User: The target is a PIK-related kinase FAT domain-containing protein from Dothideomycetes, possibly just one domain of it.

Target sequence: MDEDAVSILMSTVEHIAESLDTAHDSWRDHLQSIRNITAVLEFSDTHPDESRRQWQLPLIGVFQRVAYADADSGGVSDIANWCLKQAVTLLQVYPDDVELLTLIGRNWLFRAQRSLAKIHLSEQSSNSSGGSQFVSLSASEEDRQARRNNAEAESRLHMSDYVEARGILLPAVEYLRRATDAARAQDRITGDLLSTEQAAEAFMSLGNVSSPRMNGQYFQQALGYLRTANQLPGYILPLHLQK

Starting minibinder: EVEEAIDEFEYYLENGDYRRARRLAYRLYEAFREAAERSSEDAREARRFRRFARWFRSVYNLLDNLSSSGSEGEDSASWGAILEVLVERFRRLR

Modelled complex:
Amino acid sequence: MDEDAVSILMSTVEHIAESLDTAHDSWRDHLQSIRNITAVLEFSDTHPDESRRQWQLPLIGVFQRVAYADADSGGVSDIANWCLKQAVTLLQVYPDDVELLTLIGRNWLFRAQRSLAKIHLSEQSSNSSGGSQFVSLSASEEDRQARRNNAEAESRLHMSDYVEARGILLPAVEYLRRATDAARAQDRITGDLLSTEQAAEAFMSLGNVSSPRMNGQYFQQALGYLRTANQLPGYILPLHLQK
Amino acid sequence: EVEEAIDEFEYYLENGDYRRARRLAYRLYEAFREAAERSSEDAREARRFRRFARWFRSVYNLLDNLSSSGSEGEDSASWGAILEVLVERFRRLR
């Protein structure tokens, strides 16, 4: 792709990013423009190189933000799948790229959000029987309640939303683990913090939908990532997360 | 309200009262889950509340695993410190 075409793409990507930063609900307004761009780029099929990585990384990031602006409803699947395919294609040439690993891991984590939302609604219905009694519980009574909660969680593990969530979260945790390992090996402070926080979220989510007999390992991983993130210097949340 | 509950949660963690912290984490999970339902017309806000609900459900599960493992002595002190870090990060997001 020539330099003028890349400049126009980057100008468009910057416009979309600024629009999302100032008016989050504007994401729908950009769908047709993004689809036009993805269609053009599919016909331009170029071999992945450093030039393509440099301009395509920020483009994928912004398109993914739009695709998953409403992740709990499943997102915009054609754009999300395009972003994943492009990032994976680049990763084949740059297997330790922290930004690519993080983009891919986050794509999977966003993809899980619909199943996780359904599970939370389903658990709300079941857990109403364990509702807050005003009675102060003894230690043994609290232990019995926790055992009942675990038995309930175990009984739900075969439900399709739980199976789906685990299947989606497994690649999410693996790519984000790879991202944090690569960031640490490369002494990348900013990339390390983002990937570490996302890895923690992914492992916590995986723990929430896994067997209580096994999910302790996922929660232990999540806590390790949270401790690491808290020890990293100077982190300030991206502005859109602060709102 | 929620800020007061987070202060109370931090107090229990600092004092090693993991049973009360676990119970409060579940109540916070319920509160954010209900807030997400009331925000159904604002998808961004509902998603934020569901994220917070997942956080506190995970904290509940962590404290439950700590309690059921039976080997919580040395590890529970470490887990308590990590959970305090978690609460502090949520305070920064307010």

Model: Every structure and binding effect discussed here is a prediction, and none is a measurement.

User: Binder N65, in helix 3, has no reliable contacts, since the starting design cannot be placed on the target with confidence. Is N65→D predicted to be enhancing, neutral or detrimental?

Model: Detrimental. The placement stays uncertain, so contacts cannot explain the decline. The start remains the working design.

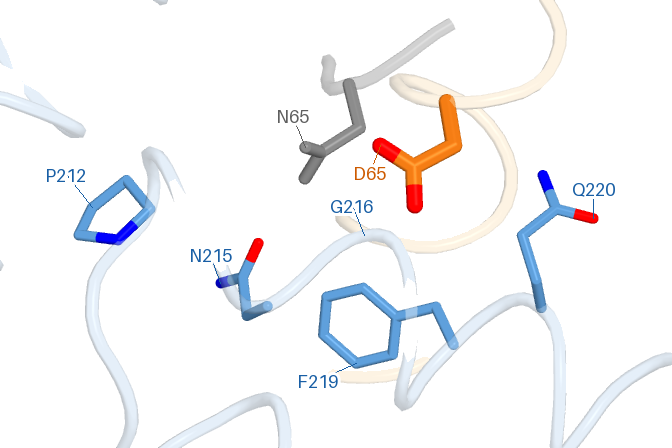
N65→D near target N215, G216 and F219, with the old side chain gray, the new one orange and target residues blue. Only one of the repeated predictions is pictured each time, with dashes for its possible hydrogen bonds; some don't hold up in repeat predictions, and the text doesn't count them.

User: Binder R48, also in helix 3, has no established partner either. Is R48→Q worth pursuing?

Model: Not for binding, which is predicted to be about unchanged. Q48 makes no lasting contact with the target, and R48 stays.

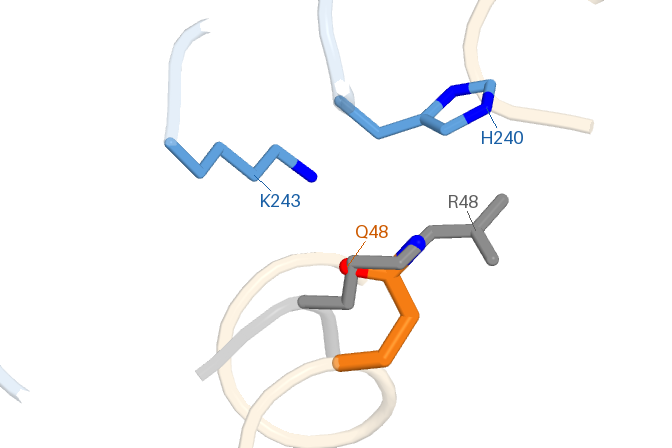
R48→Q near target H240 and K243.

User: The binder's R33 in helix 2 and R57 in helix 3 likewise lack reliable contacts. Before I order R33→Y + R57→Y, does it hurt binding?

Model: No, predicted binding improves greatly, and this variant becomes the working design. It adopts a defined pose, with Y33 against target H120, L121 and Q124, and Y57 against target H120 and N208. Aromatic rings probably cover this patch better than flexible, charged arginines, though neither replacement can be credited alone.

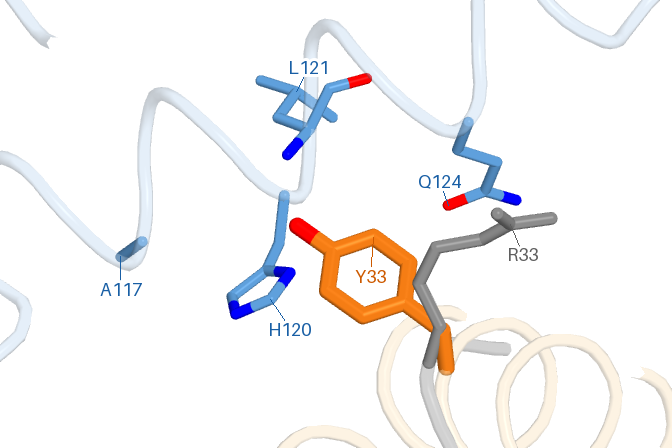
R33→Y near target H120, L121 and Q124.

User: Binder Y57 now rests against target H120 and N208. Tell me whether Y57→E affects binding.

Model: It seems to: modelled binding weakens. E57 still reaches N208 but loses H120 and sits near the target's like-charged E123, and the binder shifts. Losing the ring is a likely cause, perhaps compounded by repulsion. Y57 stays.

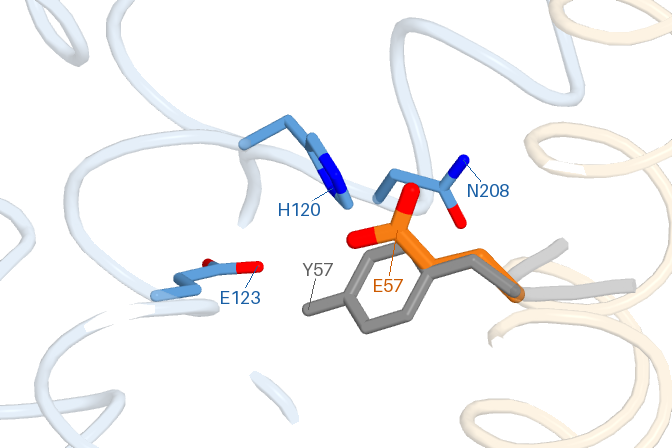
Y57→E near target H120, E123 and N208.

User: Binder S58, in helix 3, touches target M204 and hydrogen-bonds to N208, while binder R92, in helix 4, grazes target A229 and N230. Is S58→I + R92→S a stronger or weaker binder than the working design?

Model: Far weaker in the prediction, with no dependable pose left. Isoleucine is bulkier and cannot make serine's side-chain hydrogen bond, but this pair does not show which replacement is responsible. Neither is kept.

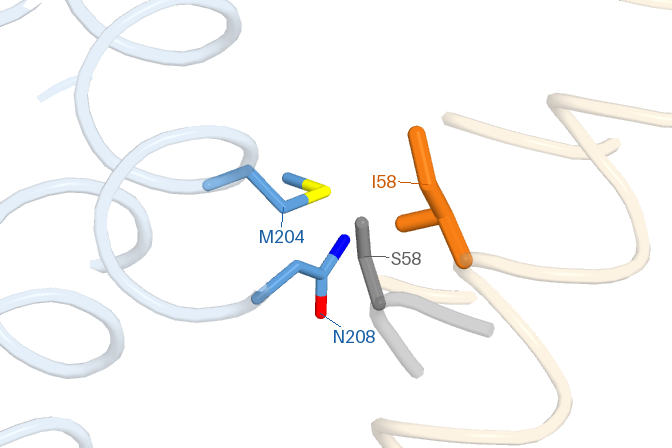
S58→I near target M204 and N208.

User: Binder R50, in helix 3, forms a salt bridge with target D72. Does R50→Q weaken or strengthen binding?

Model: It sharply weakens predicted binding, and the placement becomes uncertain. Glutamine is polar but uncharged, so the charge pairing with D72 probably helps anchor the binder. R50 stays.

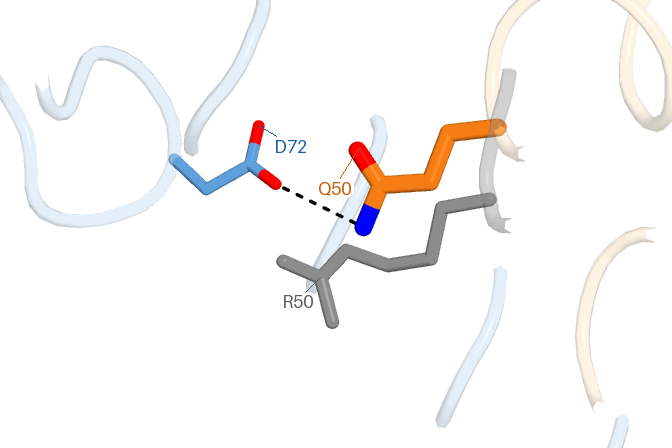
R50→Q near target D72.

User: Back at binder S58, which meets target M204 and N208, how would you classify S58→V alone?

Model: Strongly detrimental, as computed. The binder again has no settled position, so changing S58 is enough to disrupt the interface. Valine lacks the hydroxyl that bonds to N208, and its branch may crowd the site. S58 stays.

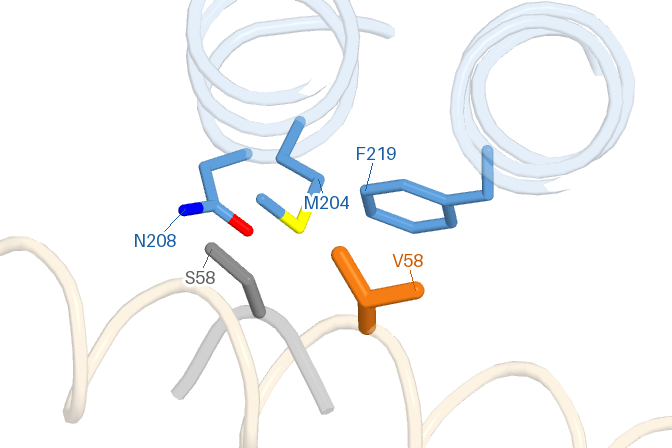
S58→V near target M204, N208 and F219.

User: Binder R89, in helix 4, forms a salt bridge with target E197, lies against L226 and hydrogen-bonds to N230. Is R89→I worth pursuing?

Model: No, it is expected to bind worse. I89 has no stable partner, the pose shifts, and binder I82 loses target L223. Isoleucine apparently lacks the reach and polar tip to serve these residues together, so R89 stays.

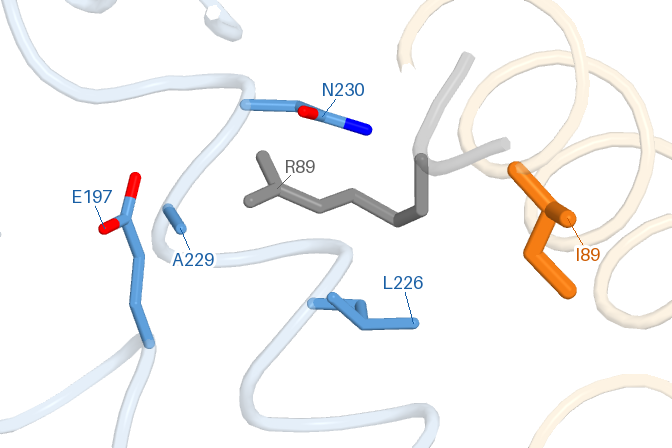
R89→I near target E197, L226 and N230.

User: Binder Y26, in helix 2, hydrogen-bonds to target N127. Before I put Y26→W on the order sheet, does binding suffer?

Model: No, the replacement is predicted to help, and it joins the working design. W26 only brushes target E123, the N127 bond is gone, and binder Y33 loses target L121, so the contacts do not explain the gain.

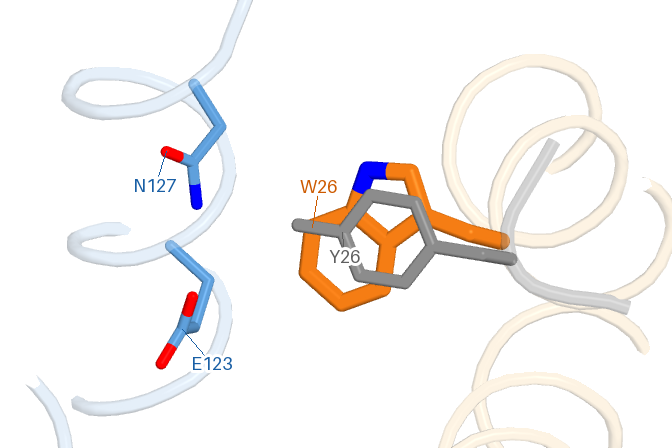
Y26→W near target E123 and N127.

User: Binder S58 still touches target M204 and bonds to N208. Does S58→G affect binding?

Model: It seems to: predicted binding falls steeply. G58 bonds to N208 through its backbone but loses M204, and the binder shifts, pulling its Y29 and Y33 out of their interactions with target Q124. Bulk alone therefore cannot explain the position. Serine's small size and hydroxyl probably matter together, and glycine may also loosen the helix. S58 stays.

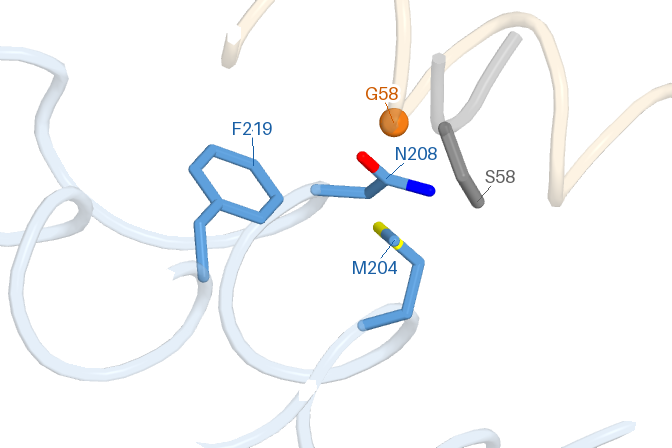
S58→G near target M204, N208 and F219.

User: Binder Y29, in helix 2, lies against target H120, E123 and Q124, hydrogen-bonding to H120 and Q124. Is Y29→R stronger or weaker than the working design?

Model: Weaker, by prediction. R29 gains a salt bridge with E123 but gives up the tyrosine's other interactions, and the pose moves. The charge pair seems a poor trade for a ring that both covers the surface and hydrogen-bonds. Y29 stays.

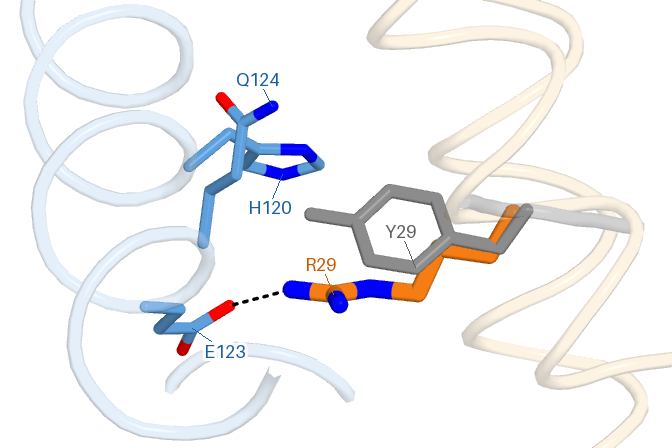
Y29→R near target H120, E123 and Q124.

User: Binder R19, in helix 2, forms a salt bridge with target D143 and touches A139, bonding to its backbone. Does R19→L weaken or strengthen binding?

Model: Neither; computed binding holds about steady. L19 keeps none of those contacts, which suggests they contribute little, perhaps because they are exposed to water. The working design keeps R19.

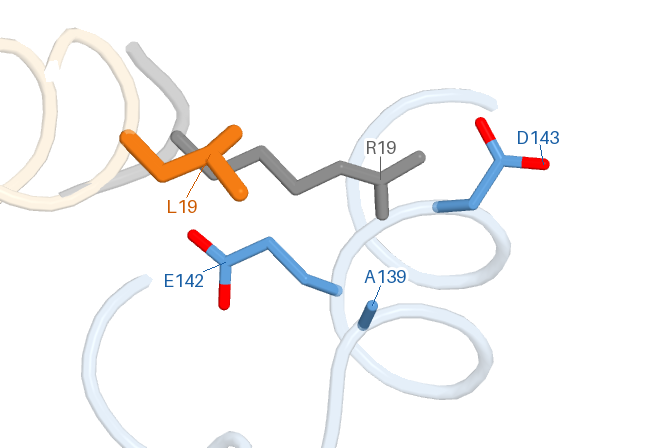
R19→L near target A139, E142 and D143.

User: Binder Y33 rests on target H120 and Q124, and binder R92 lightly touches target A229 and N230. Classify Y33→L + R92→D.

Model: Highly detrimental in the model. L33 retains only Q124, D92 has no regular partner, and the pose shifts. Losing the ring against H120 is a plausible cause, but the charge reversal at 92 could also contribute. Both are dropped.

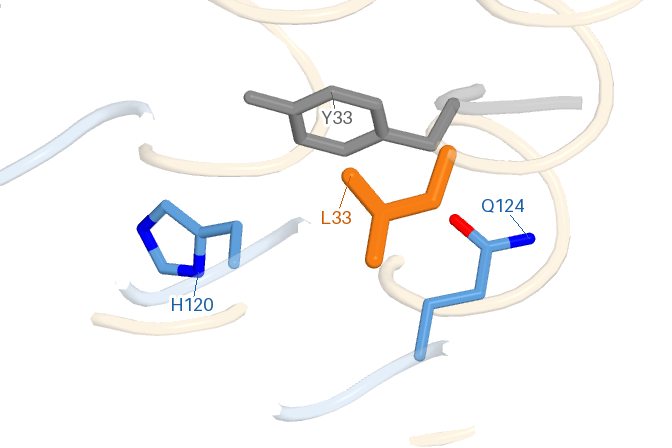
Y33→L near target H120 and Q124.

User: Binder V85, in helix 4, sits against target L226 and R227. Is V85→G worth pursuing?

Model: No, predicted binding is much worse. G85 just grazes target N230. Binder W79, I82 and L86 pick up nearby contacts, but evidently do not compensate. Glycine probably leaves a hydrophobic gap and makes the helix less stable, so V85 stays.

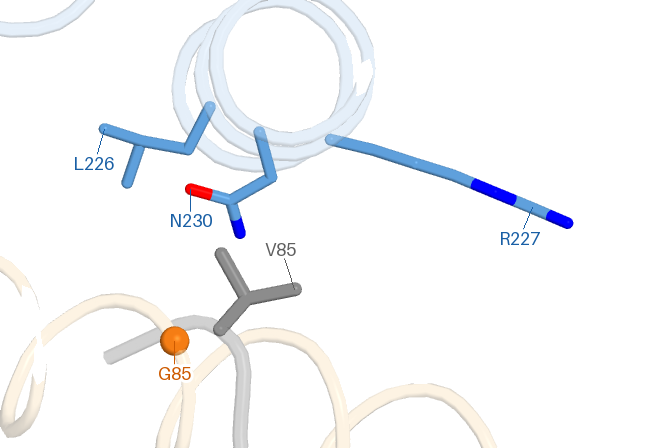
V85→G near target L226, R227 and N230.

User: Binder L62, in helix 3, nestles among target M204, F219 and L223. Before I order L62→Y, does it hurt binding?

Model: Yes, modelled binding suffers badly, and no reliable pose remains. This hydrophobic site probably fits leucine too closely to accept a larger ring with a polar tip. L62 stays.

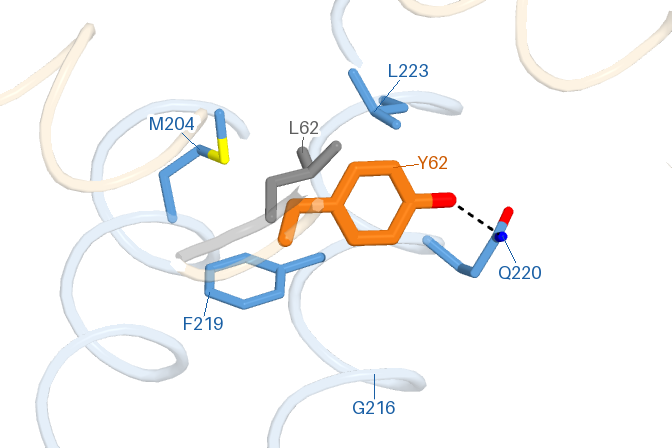
L62→Y near target M204, F219 and L223.

User: In binder helix 2, Y29 contacts target H120, E123 and Q124, while A31 has no consistent target contact. Tell me whether Y29→E + A31→P affects binding.

Model: It seems to: predicted binding weakens. E29 keeps the hydrogen bonds to H120 and Q124 but covers less surface, P31 stays out of contact, and binder R50 loses its salt bridge with target D72. Either the missing ring or a proline distorting the helix could be responsible. Neither is carried forward.

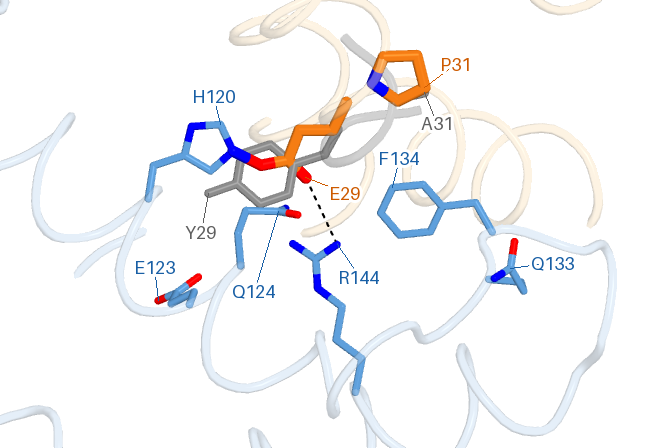
Y29→E + A31→P near target H120, E123 and Q124.

User: In the working design, binder Y57 lies against target H120, E123 and N208 and hydrogen-bonds to E123. Is Y57→L stronger or weaker?

Model: Much weaker, as computed. L57 keeps only N208, and binder L62 loses target M204. Since uncharged leucine also does poorly, repulsion is unlikely to be the whole story for glutamate here. Both lack the ring and hydroxyl that seem to link H120, E123 and N208. Y57 stays.

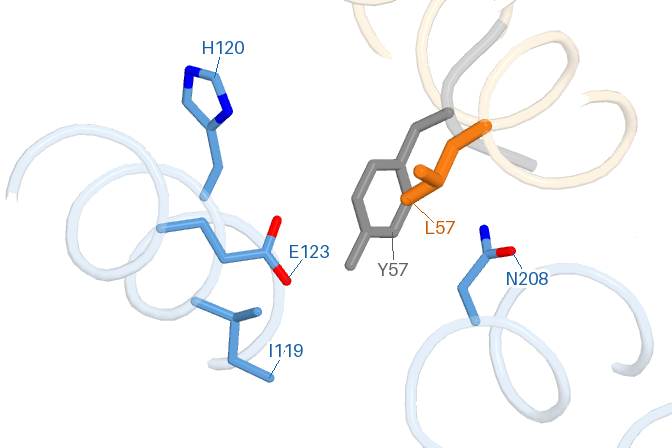
Y57→L near target H120, E123 and N208.

User: Binder N65 now hydrogen-bonds to target N215 and touches F219. Does N65→S weaken or strengthen binding?

Model: It strengthens predicted binding and is kept. S65 preserves both interactions and adds a hydrogen bond to the backbone of target G216. The shorter side chain probably brings its hydroxyl neatly up to the target's main chain.

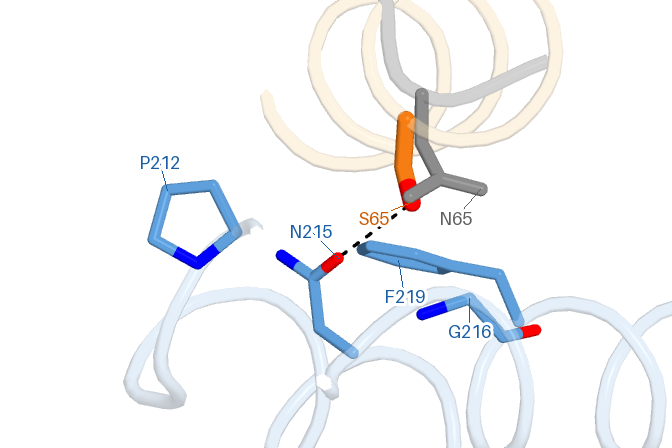
N65→S near target N215, G216 and F219.

User: Which design is best overall?

Model: The one carrying Y26→W + R33→Y + R57→Y + N65→S. It has a confidently modelled interface and is predicted to bind far better than the start.

Final sequence: EVEEAIDEFEYYLENGDYRRARRLAWRLYEAFYEAAERSSEDAREARRFRRFARWFYSVYNLLDSLSSSGSEGEDSASWGAILEVLVERFRRLR

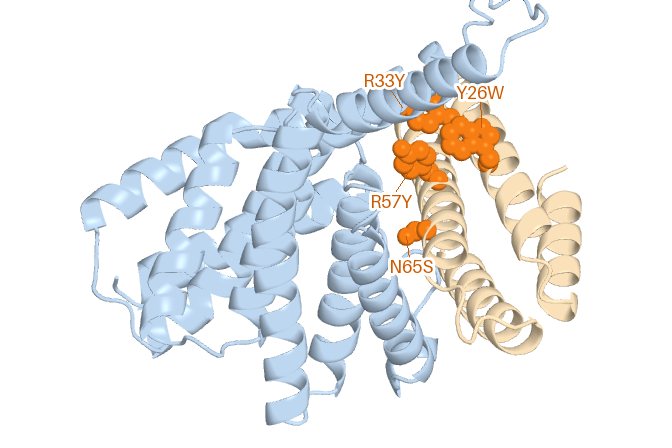
The whole final complex, with the target pale blue, the binder pale orange and the side chains that differ from the start as orange spheres.

User: What does this target want from a binder?

Model: The predictions favor tyrosines around target H120, E123 and Q124. The evidence is direct for binder Y29 and Y57, while Y33 is supported only by paired replacements. Tryptophan is preferred to tyrosine at binder 26, for unclear reasons.

Along the target's M204, F219, L223 and L226, they favor well-fitted hydrophobic side chains: binder L62 and V85, with W55 and I82 also in contact but untested. Beside these belong small hydroxyl-bearing residues, binder S58 for target N208 and binder S65 for target N215 and G216. Arginines suit binder 50 and 89, opposite target D72 and E197, whereas the salt bridge from binder R19 appears dispensable.

They argue against removing the rings at binder 29 or 57, making 58 branched or stripping its side chain, enlarging 62 to tyrosine, emptying 85, or giving up the charge at 50 or 89.